Biochemist: The target is a ricin B lectin domain-containing protein from Longimycelium tulufanense.

Target sequence: MAAAFALLPTSGASAASPEPMVAKRYVQNVEYRQVMDVEAGRTTKGTPIYGWNLHFGQNQQFKLLSYPDGSTVFKGVQSNLCVDVKGGEQARMGAPLVLQDCDRDATQHWRQQAGLIPGSVVFRNEHFHNACLTQPARSSRLVIEDCSFGDQTQEWYVR

Starting minibinder: MNPFANFSSDEEREQFYLEQMLALMEELDELTEDPDLEDSPEAQAIREEGRKFYKAYRSGYKRP

Computed backbone of the complex, before any changes:
Amino acid sequence: MAAAFALLPTSGASAASPEPMVAKRYVQNVEYRQVMDVEAGRTTKGTPIYGWNLHFGQNQQFKLLSYPDGSTVFKGVQSNLCVDVKGGEQARMGAPLVLQDCDRDATQHWRQQAGLIPGSVVFRNEHFHNACLTQPARSSRLVIEDCSFGDQTQEWYVR
Amino acid sequence: MNPFANFSSDEEREQFYLEQMLALMEELDELTEDPDLEDSPEAQAIREEGRKFYKAYRSGYKRP
């Protein structure tokens, strides 16, 4: 998968993705084939993040912004806000995801890892131990859950 | 004309919707294998067609 190769460190041109070169992506769950969705197209902090049927609205488009430490944030195209864990550092496993101001807090930073399904990616939260971006049910809020390799509810295509 | 008006069940109607949307995503994927085309007029047209199908699909009920 070309995307997985692109995640490896390279001796390289850019330490951060320039704004014009960061593509708008759909983040599709392998298990449900639904995509990451900002509830009702709202653009305010605290708005829930869902897995939802694709409709190509801007509230289903995200820029995956890379940082020099290798972490990634999901920045909503419509909102210009970032996907973060509700409750921040005080949250616990099972916490749902919401929009928040984009910042350097590790709770909105994710480590990409190749999933078991070819072409898929697992997103590990940088703050919570062994916590992965998960769609636990069809048309549900996204949450963090214990990472389980090969669990398709935690595997994603970036399309 | 609403392409979703004449299904005999909600399940068949939703399945048709999902199949159409996934086909558009595959078309978009093929086009955007070239990163220079990700914001091209062609990519936008595919996304617009998807939004059109969504609007037709939503006809007759609403989502908050």

Structural biologist: Every structure and outcome we discuss is a prediction, with no binding measurements behind it.

Biochemist: What happens with L18R, R47K and R63I together in the binder?

Structural biologist: R47, in helix 2, hydrogen-bonds to target Y26 and rests against target F56, while L18 and R63 have no steady partners. Predicted binding is about the same, so the starting sequence remains the working design. K47 keeps the F56 contact without the hydrogen bond, which suggests that bond is dispensable. R18 reaches target N53 but sits near the like charge of target R138.

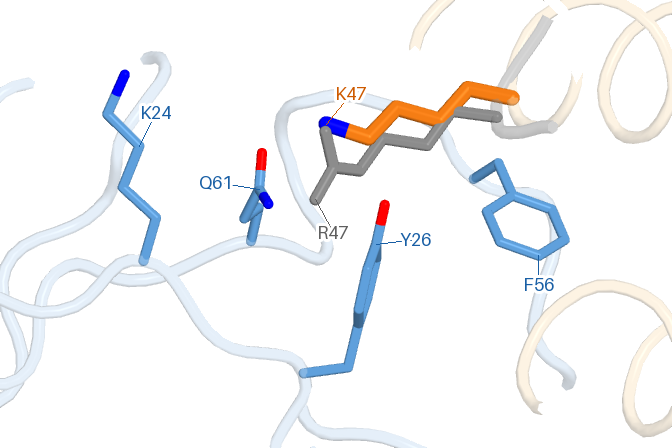
R47K beside target K24, Y26, F56 and Q61, with the old side chain gray, the new one orange and target residues blue. The close-ups each come from a single predicted structure, whose polar contacts are dashed; the description keeps to bonds found in a majority of the models.

Biochemist: What about M21W, M25E and G50V?

Structural biologist: In helix 1, M21 lies against target L54, H55 and F56, and M25 against target Y26, L54 and R159. G50, in helix 2, grazes target H55 and F56. This design comes out far behind in the prediction. It has no reliable pose, so I can only infer that added bulk, a charge on a hydrophobic patch, or both spoil the fit.

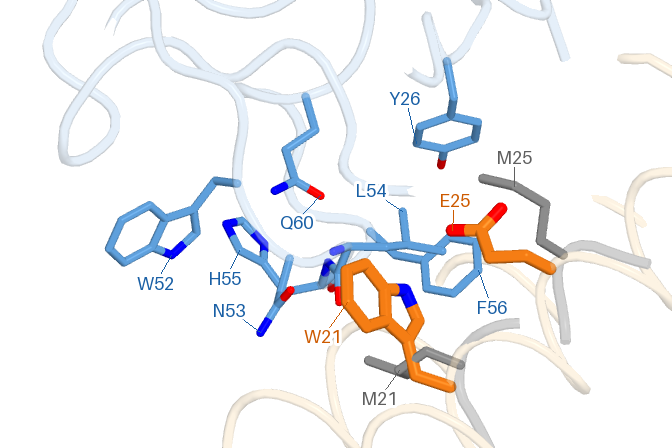
M25E and M21W laid onto the earlier pose, with target Y26, L54, H55 and F56.

Biochemist: And L18W alone?

Structural biologist: L18, in helix 1, has no lasting contact with the target. With tryptophan, predicted binding is much weaker. W18 meets target R33, Q34 and L54, while binder M21 loses target H55. The large, rigid ring may push the helix out of position despite making contacts of its own.

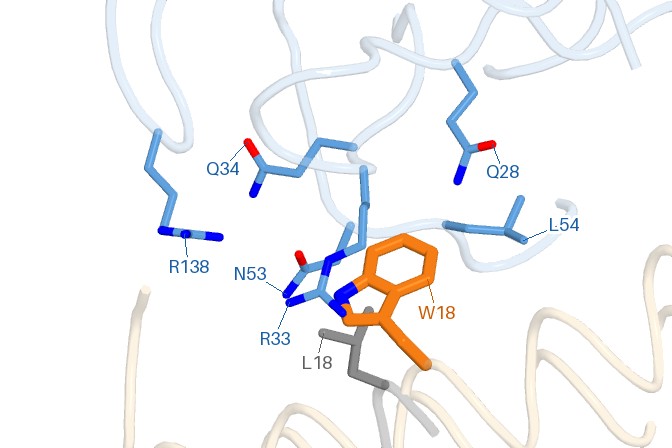
L18W with target R33, Q34, N53 and L54.

Biochemist: What does E38W do?

Structural biologist: E38, in the binder's loop, touches only target A23. The substitution is predicted to bind far more tightly, and it enters the working design. W38 lies against target K24, R25, Y26 and Q61 and hydrogen-bonds to Q61. The ring probably covers a surface that glutamate leaves unused, since even lysine and arginine offer nonpolar stems to pack against.

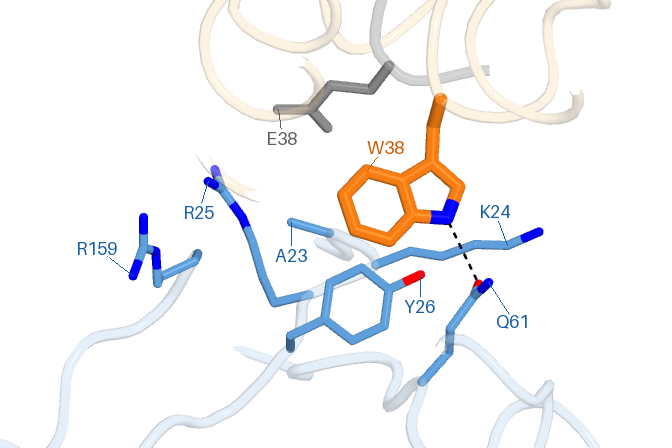
E38W with target A23, K24, R25, Y26 and Q61.

Biochemist: How does D10P fare?

Structural biologist: D10, early in helix 1, makes no steady target contact. Proline is predicted to be tolerated, without a gain, and is not kept. It makes no contact either, and a helix's first turn often accommodates proline.

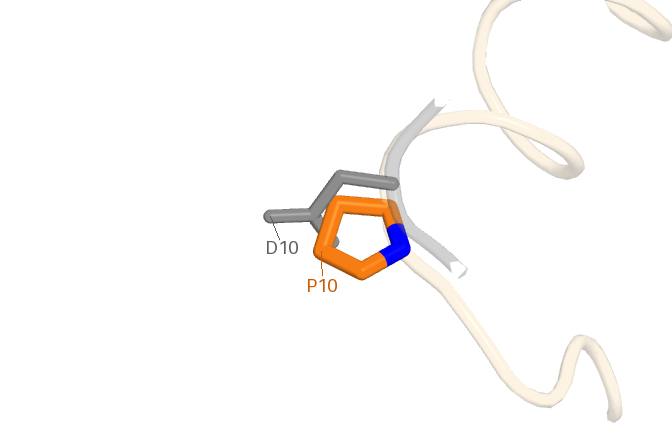
D10P, with no target residue close enough to draw.

Biochemist: What about R47L?

Structural biologist: R47 has its hydrogen bond to target Y26 and its contact with target F56. Leucine is expected to hurt, so arginine stays. L47 still touches F56, but binder L28 loses that ring and binder W38 loses target Q61. The lysine design also lacks the Y26 bond and holds level, so a long, positive side chain may matter more than the bond itself.

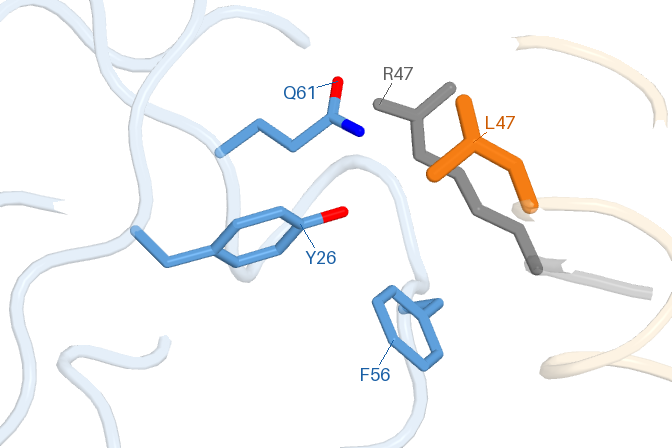
R47L with target Y26, F56 and Q61.

Biochemist: And D29E?

Structural biologist: D29, in helix 1, forms a salt bridge with target R159. The prediction is essentially unchanged, and D29 stays. Glutamate makes the same bridge, probably because the flexible arginine accommodates either length. Binder E14 also trades its hydrogen bond to target N53 for a salt bridge with target R138.

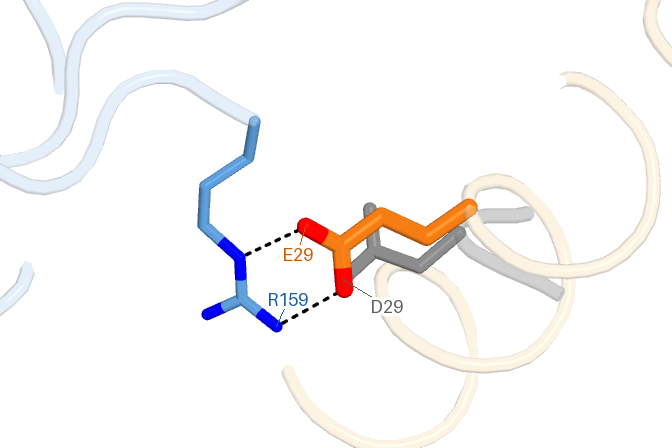
D29E with target R159.

Biochemist: What comes of L24M?

Structural biologist: L24, in helix 1, leans on target F56. The design comes out level and is set aside. Methionine supplies a similar hydrophobic contact with that ring, although binder L28 loses touch with target Y26.

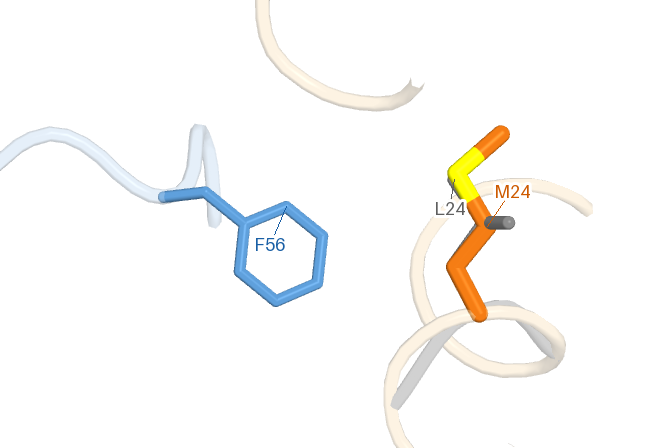
L24M with target F56.

Biochemist: How about Y17F?

Structural biologist: Y17, in helix 1, touches target N53 and hydrogen-bonds to the backbone of target L54. Predicted binding hardly moves, so tyrosine stays. F17 retains the N53 contact without the hydrogen bond, suggesting that the hydroxyl adds little overall.

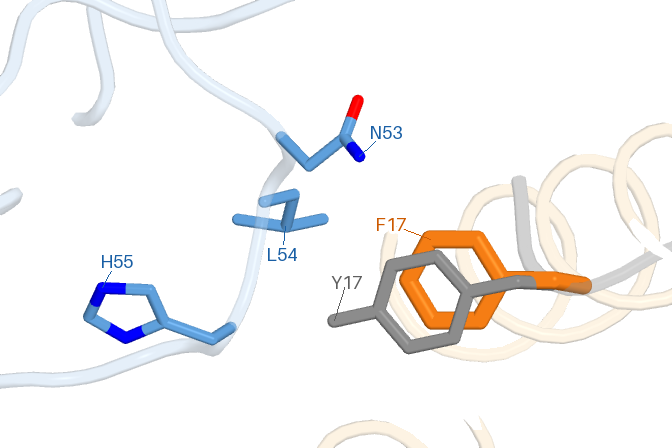
Y17F with target N53, L54 and H55.

Biochemist: And R13K?

Structural biologist: R13, in helix 1, has no regular partner on the target. The substitution is expected neither to help nor to hurt, and is not adopted. Lysine keeps the charge and likewise stays out of the interface.

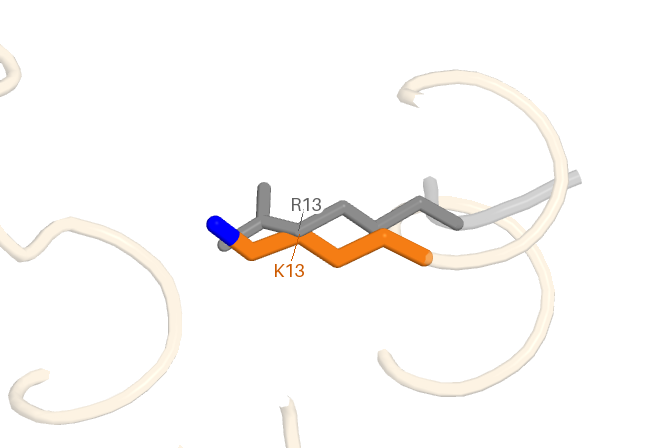
R13K, with no target residue near enough to show.

Biochemist: What happens with W38F?

Structural biologist: W38 covers target K24, R25, Y26 and Q61, with a hydrogen bond to Q61. Phenylalanine is predicted to bind about as tightly, and the working design keeps tryptophan. F38 covers the same residues without that bond, which points to aromatic packing as the main contribution here.

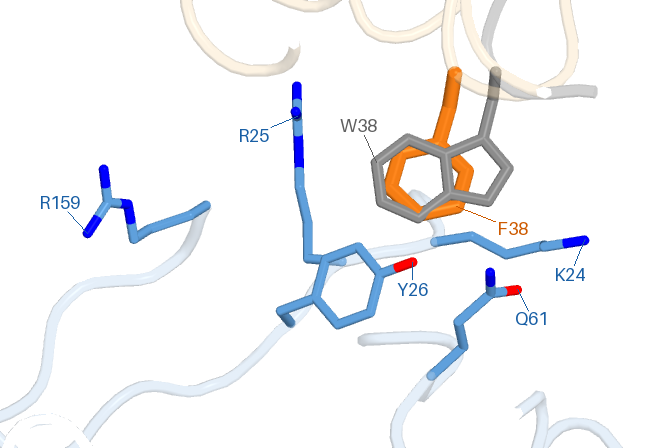
W38F with target K24, R25, Y26 and Q61.

Biochemist: What about E26D?

Structural biologist: E26, in helix 1, makes a salt bridge with target R159. Shortening it is predicted to be neutral, so the working design is unchanged. D26 preserves the bridge, and apparently either acid can reach.

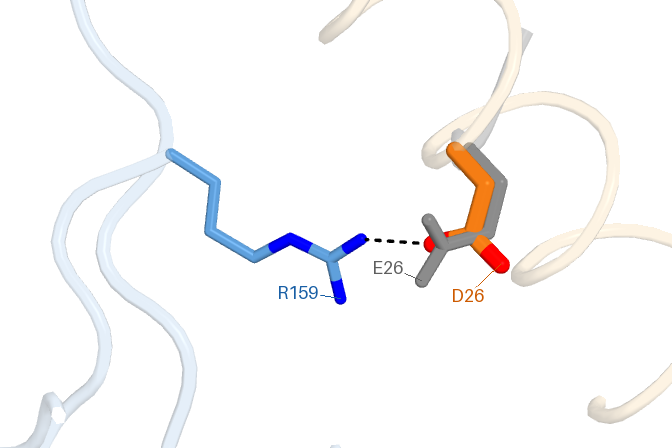
E26D with target R159.

Biochemist: How do L22I, W38S and R51F fare together?

Structural biologist: L22, in helix 1, touches target R33, and W38 covers the patch around target Y26. R51, in helix 2, hydrogen-bonds to the backbone of target F56. This design is predicted to bind far more weakly. The pose shifts, I22 has no steady contact, S38 only brushes target A23 and K24, and F51 meets target G57. Binder L28 also loses target F56, and binder R47 its bond to Y26. Removing the loop's aromatic ring is a plausible cause, but the three effects cannot be separated.

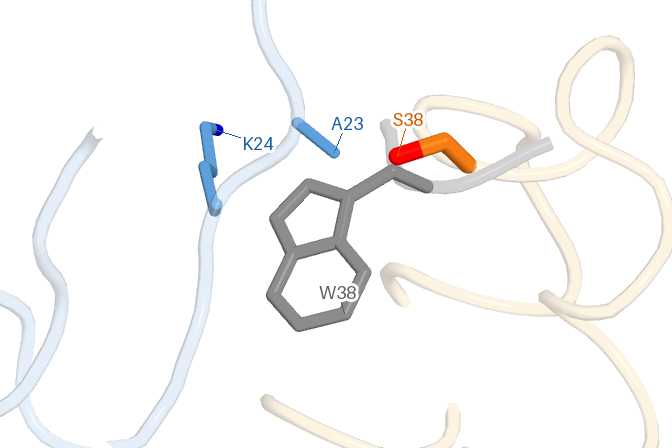
W38S with target A23 and K24, the old binder laid onto the new pose.

Biochemist: And L18I, L22E and L24E?

Structural biologist: In the working design, these leucines touch target N53, R33 and F56, respectively. The combination comes out even in the prediction and is not carried forward. E22 forms salt bridges with target R33 and R159 and a hydrogen bond to target Q28. I18 only skims N53, and E24 still lies against F56. The new polar contacts may be offset by the cost of stripping water from the acids.

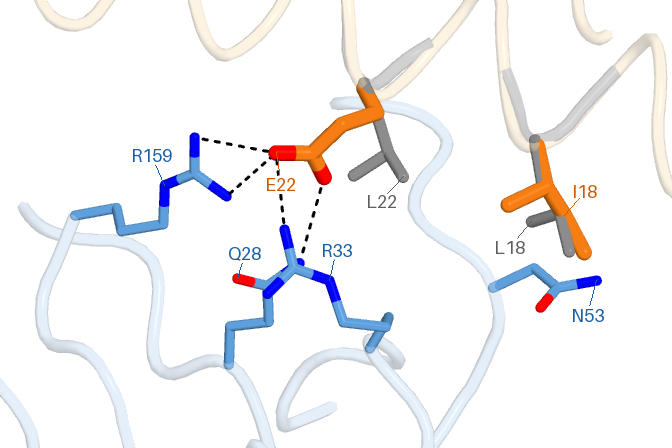
L22E and L18I with target Q28, R33, N53 and R159, the old binder laid onto the new pose.

Biochemist: What does M21S do?

Structural biologist: M21 sits against target L54, H55 and F56. Serine is predicted to be tolerated, with no advantage, so methionine stays. S21 scarcely reaches L54 and F56, while binder Y54 gains a hydrogen bond to target W52. The contacts don't really explain why losing that much packing costs so little.

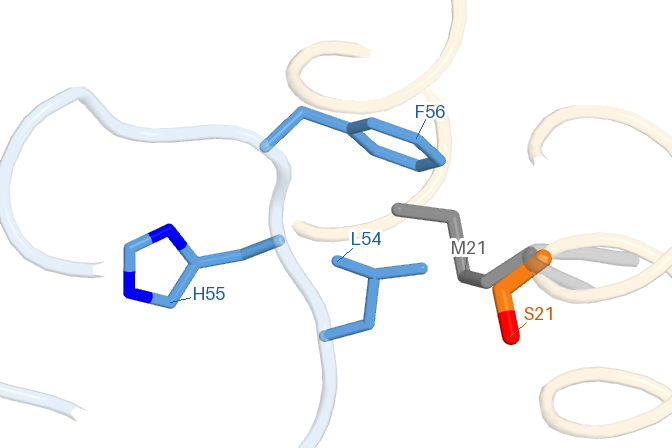
M21S with target L54, H55 and F56.

Biochemist: What about L24F, L28F and Y54T?

Structural biologist: L24 touches target F56, and L28 touches target Y26 and F56. Binder Y54, in helix 2, rests on target H55. Predicted binding is much the same, and none is kept. F24 and T54 hold the same partners, while F28 retains only Y26. These positions seem to accept different sizes, at least in this combination.

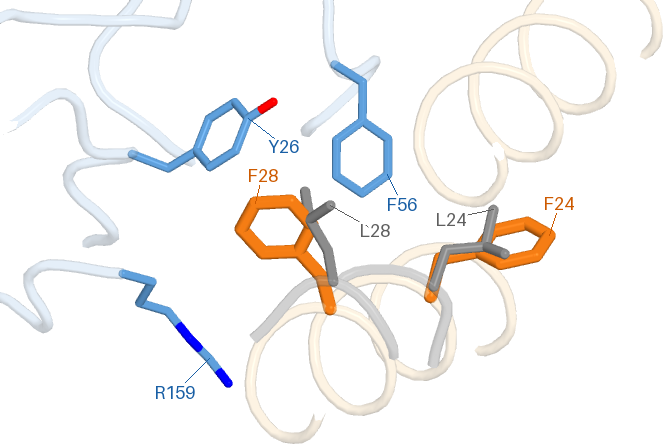
L28F and L24F with target Y26, F56 and R159.

Biochemist: And D29Y?

Structural biologist: D29 both lies against target R159 and pairs with its charge. The prediction shows no real difference, so aspartate remains. Y29 keeps the contact without the salt bridge. Either the ring compensates or the bridge is worth little, perhaps because binder E26 also pairs with that arginine.

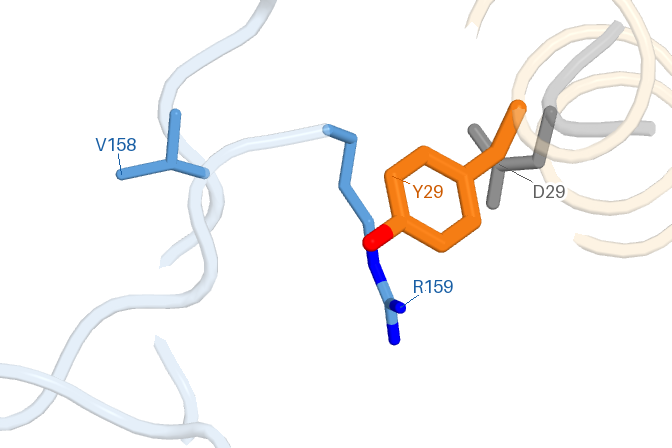
D29Y with target V158 and R159.

Biochemist: What happens with L18T, M25L and E26D?

Structural biologist: L18 touches target N53, M25 lies against target Y26, L54 and R159, and E26 pairs with target R159. This design comes out ahead in the prediction and becomes the working design. L25 keeps methionine's partners and adds target F56, T18 lightly brushes target R33 and N53, and D26 holds the salt bridge. Since E26D alone is neutral, the gain probably comes from leucine fitting the hydrophobic patch better, from the smaller residue at 18, or from the combination.

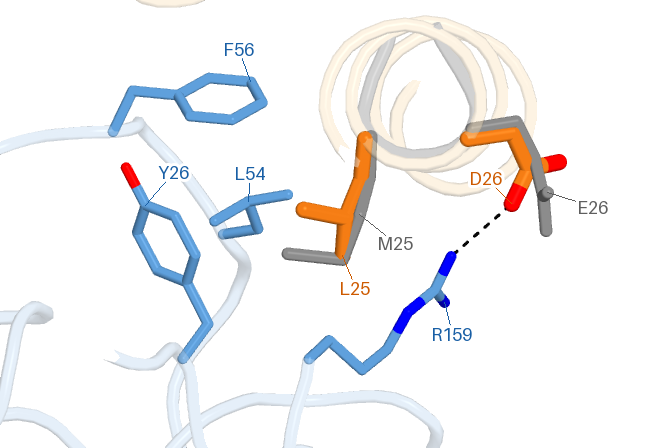
M25L and E26D with target Y26, L54, F56 and R159.

Biochemist: Which design is best overall?

Structural biologist: The one carrying L18T, M25L, E26D and E38W. Its interface is confidently modelled, and it is predicted to bind far more tightly than the start.

Final sequence: MNPFANFSSDEEREQFYTEQMLALLDELDELTEDPDLWDSPEAQAIREEGRKFYKAYRSGYKRP

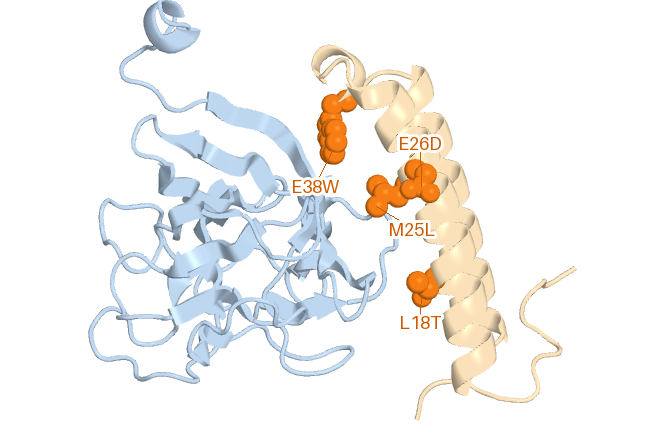
The whole final complex, with the target pale blue, the binder pale orange and side chains that differ from the start as orange spheres.

Biochemist: So what does this target want from a binder?

Structural biologist: Most clearly, the predictions favor an aromatic ring at binder position 38, either tryptophan or phenylalanine, against target K24, R25, Y26 and Q61. They also favor a largely hydrophobic face of helix 1 over target Y26, L54 and F56. The best design has leucine at 25 there, while binder positions 21, 24 and 28 allow some variation. In helix 2, position 47 does best with arginine or, apparently, lysine beside target F56, and the best design retains R51's bond to that residue's backbone.

Acids at binder positions 26 and 29 suit target R159, although either length serves and the charge at 29 is optional. Extra contacts do not guarantee stronger predicted binding.

The predictions argue against tryptophan at binder position 18 and leucine at 47. They also disfavor bulk at 21 and 50 combined with an acid at 25, and serine at 38 combined with L22I and R51F, though no single substitution can be blamed in either group.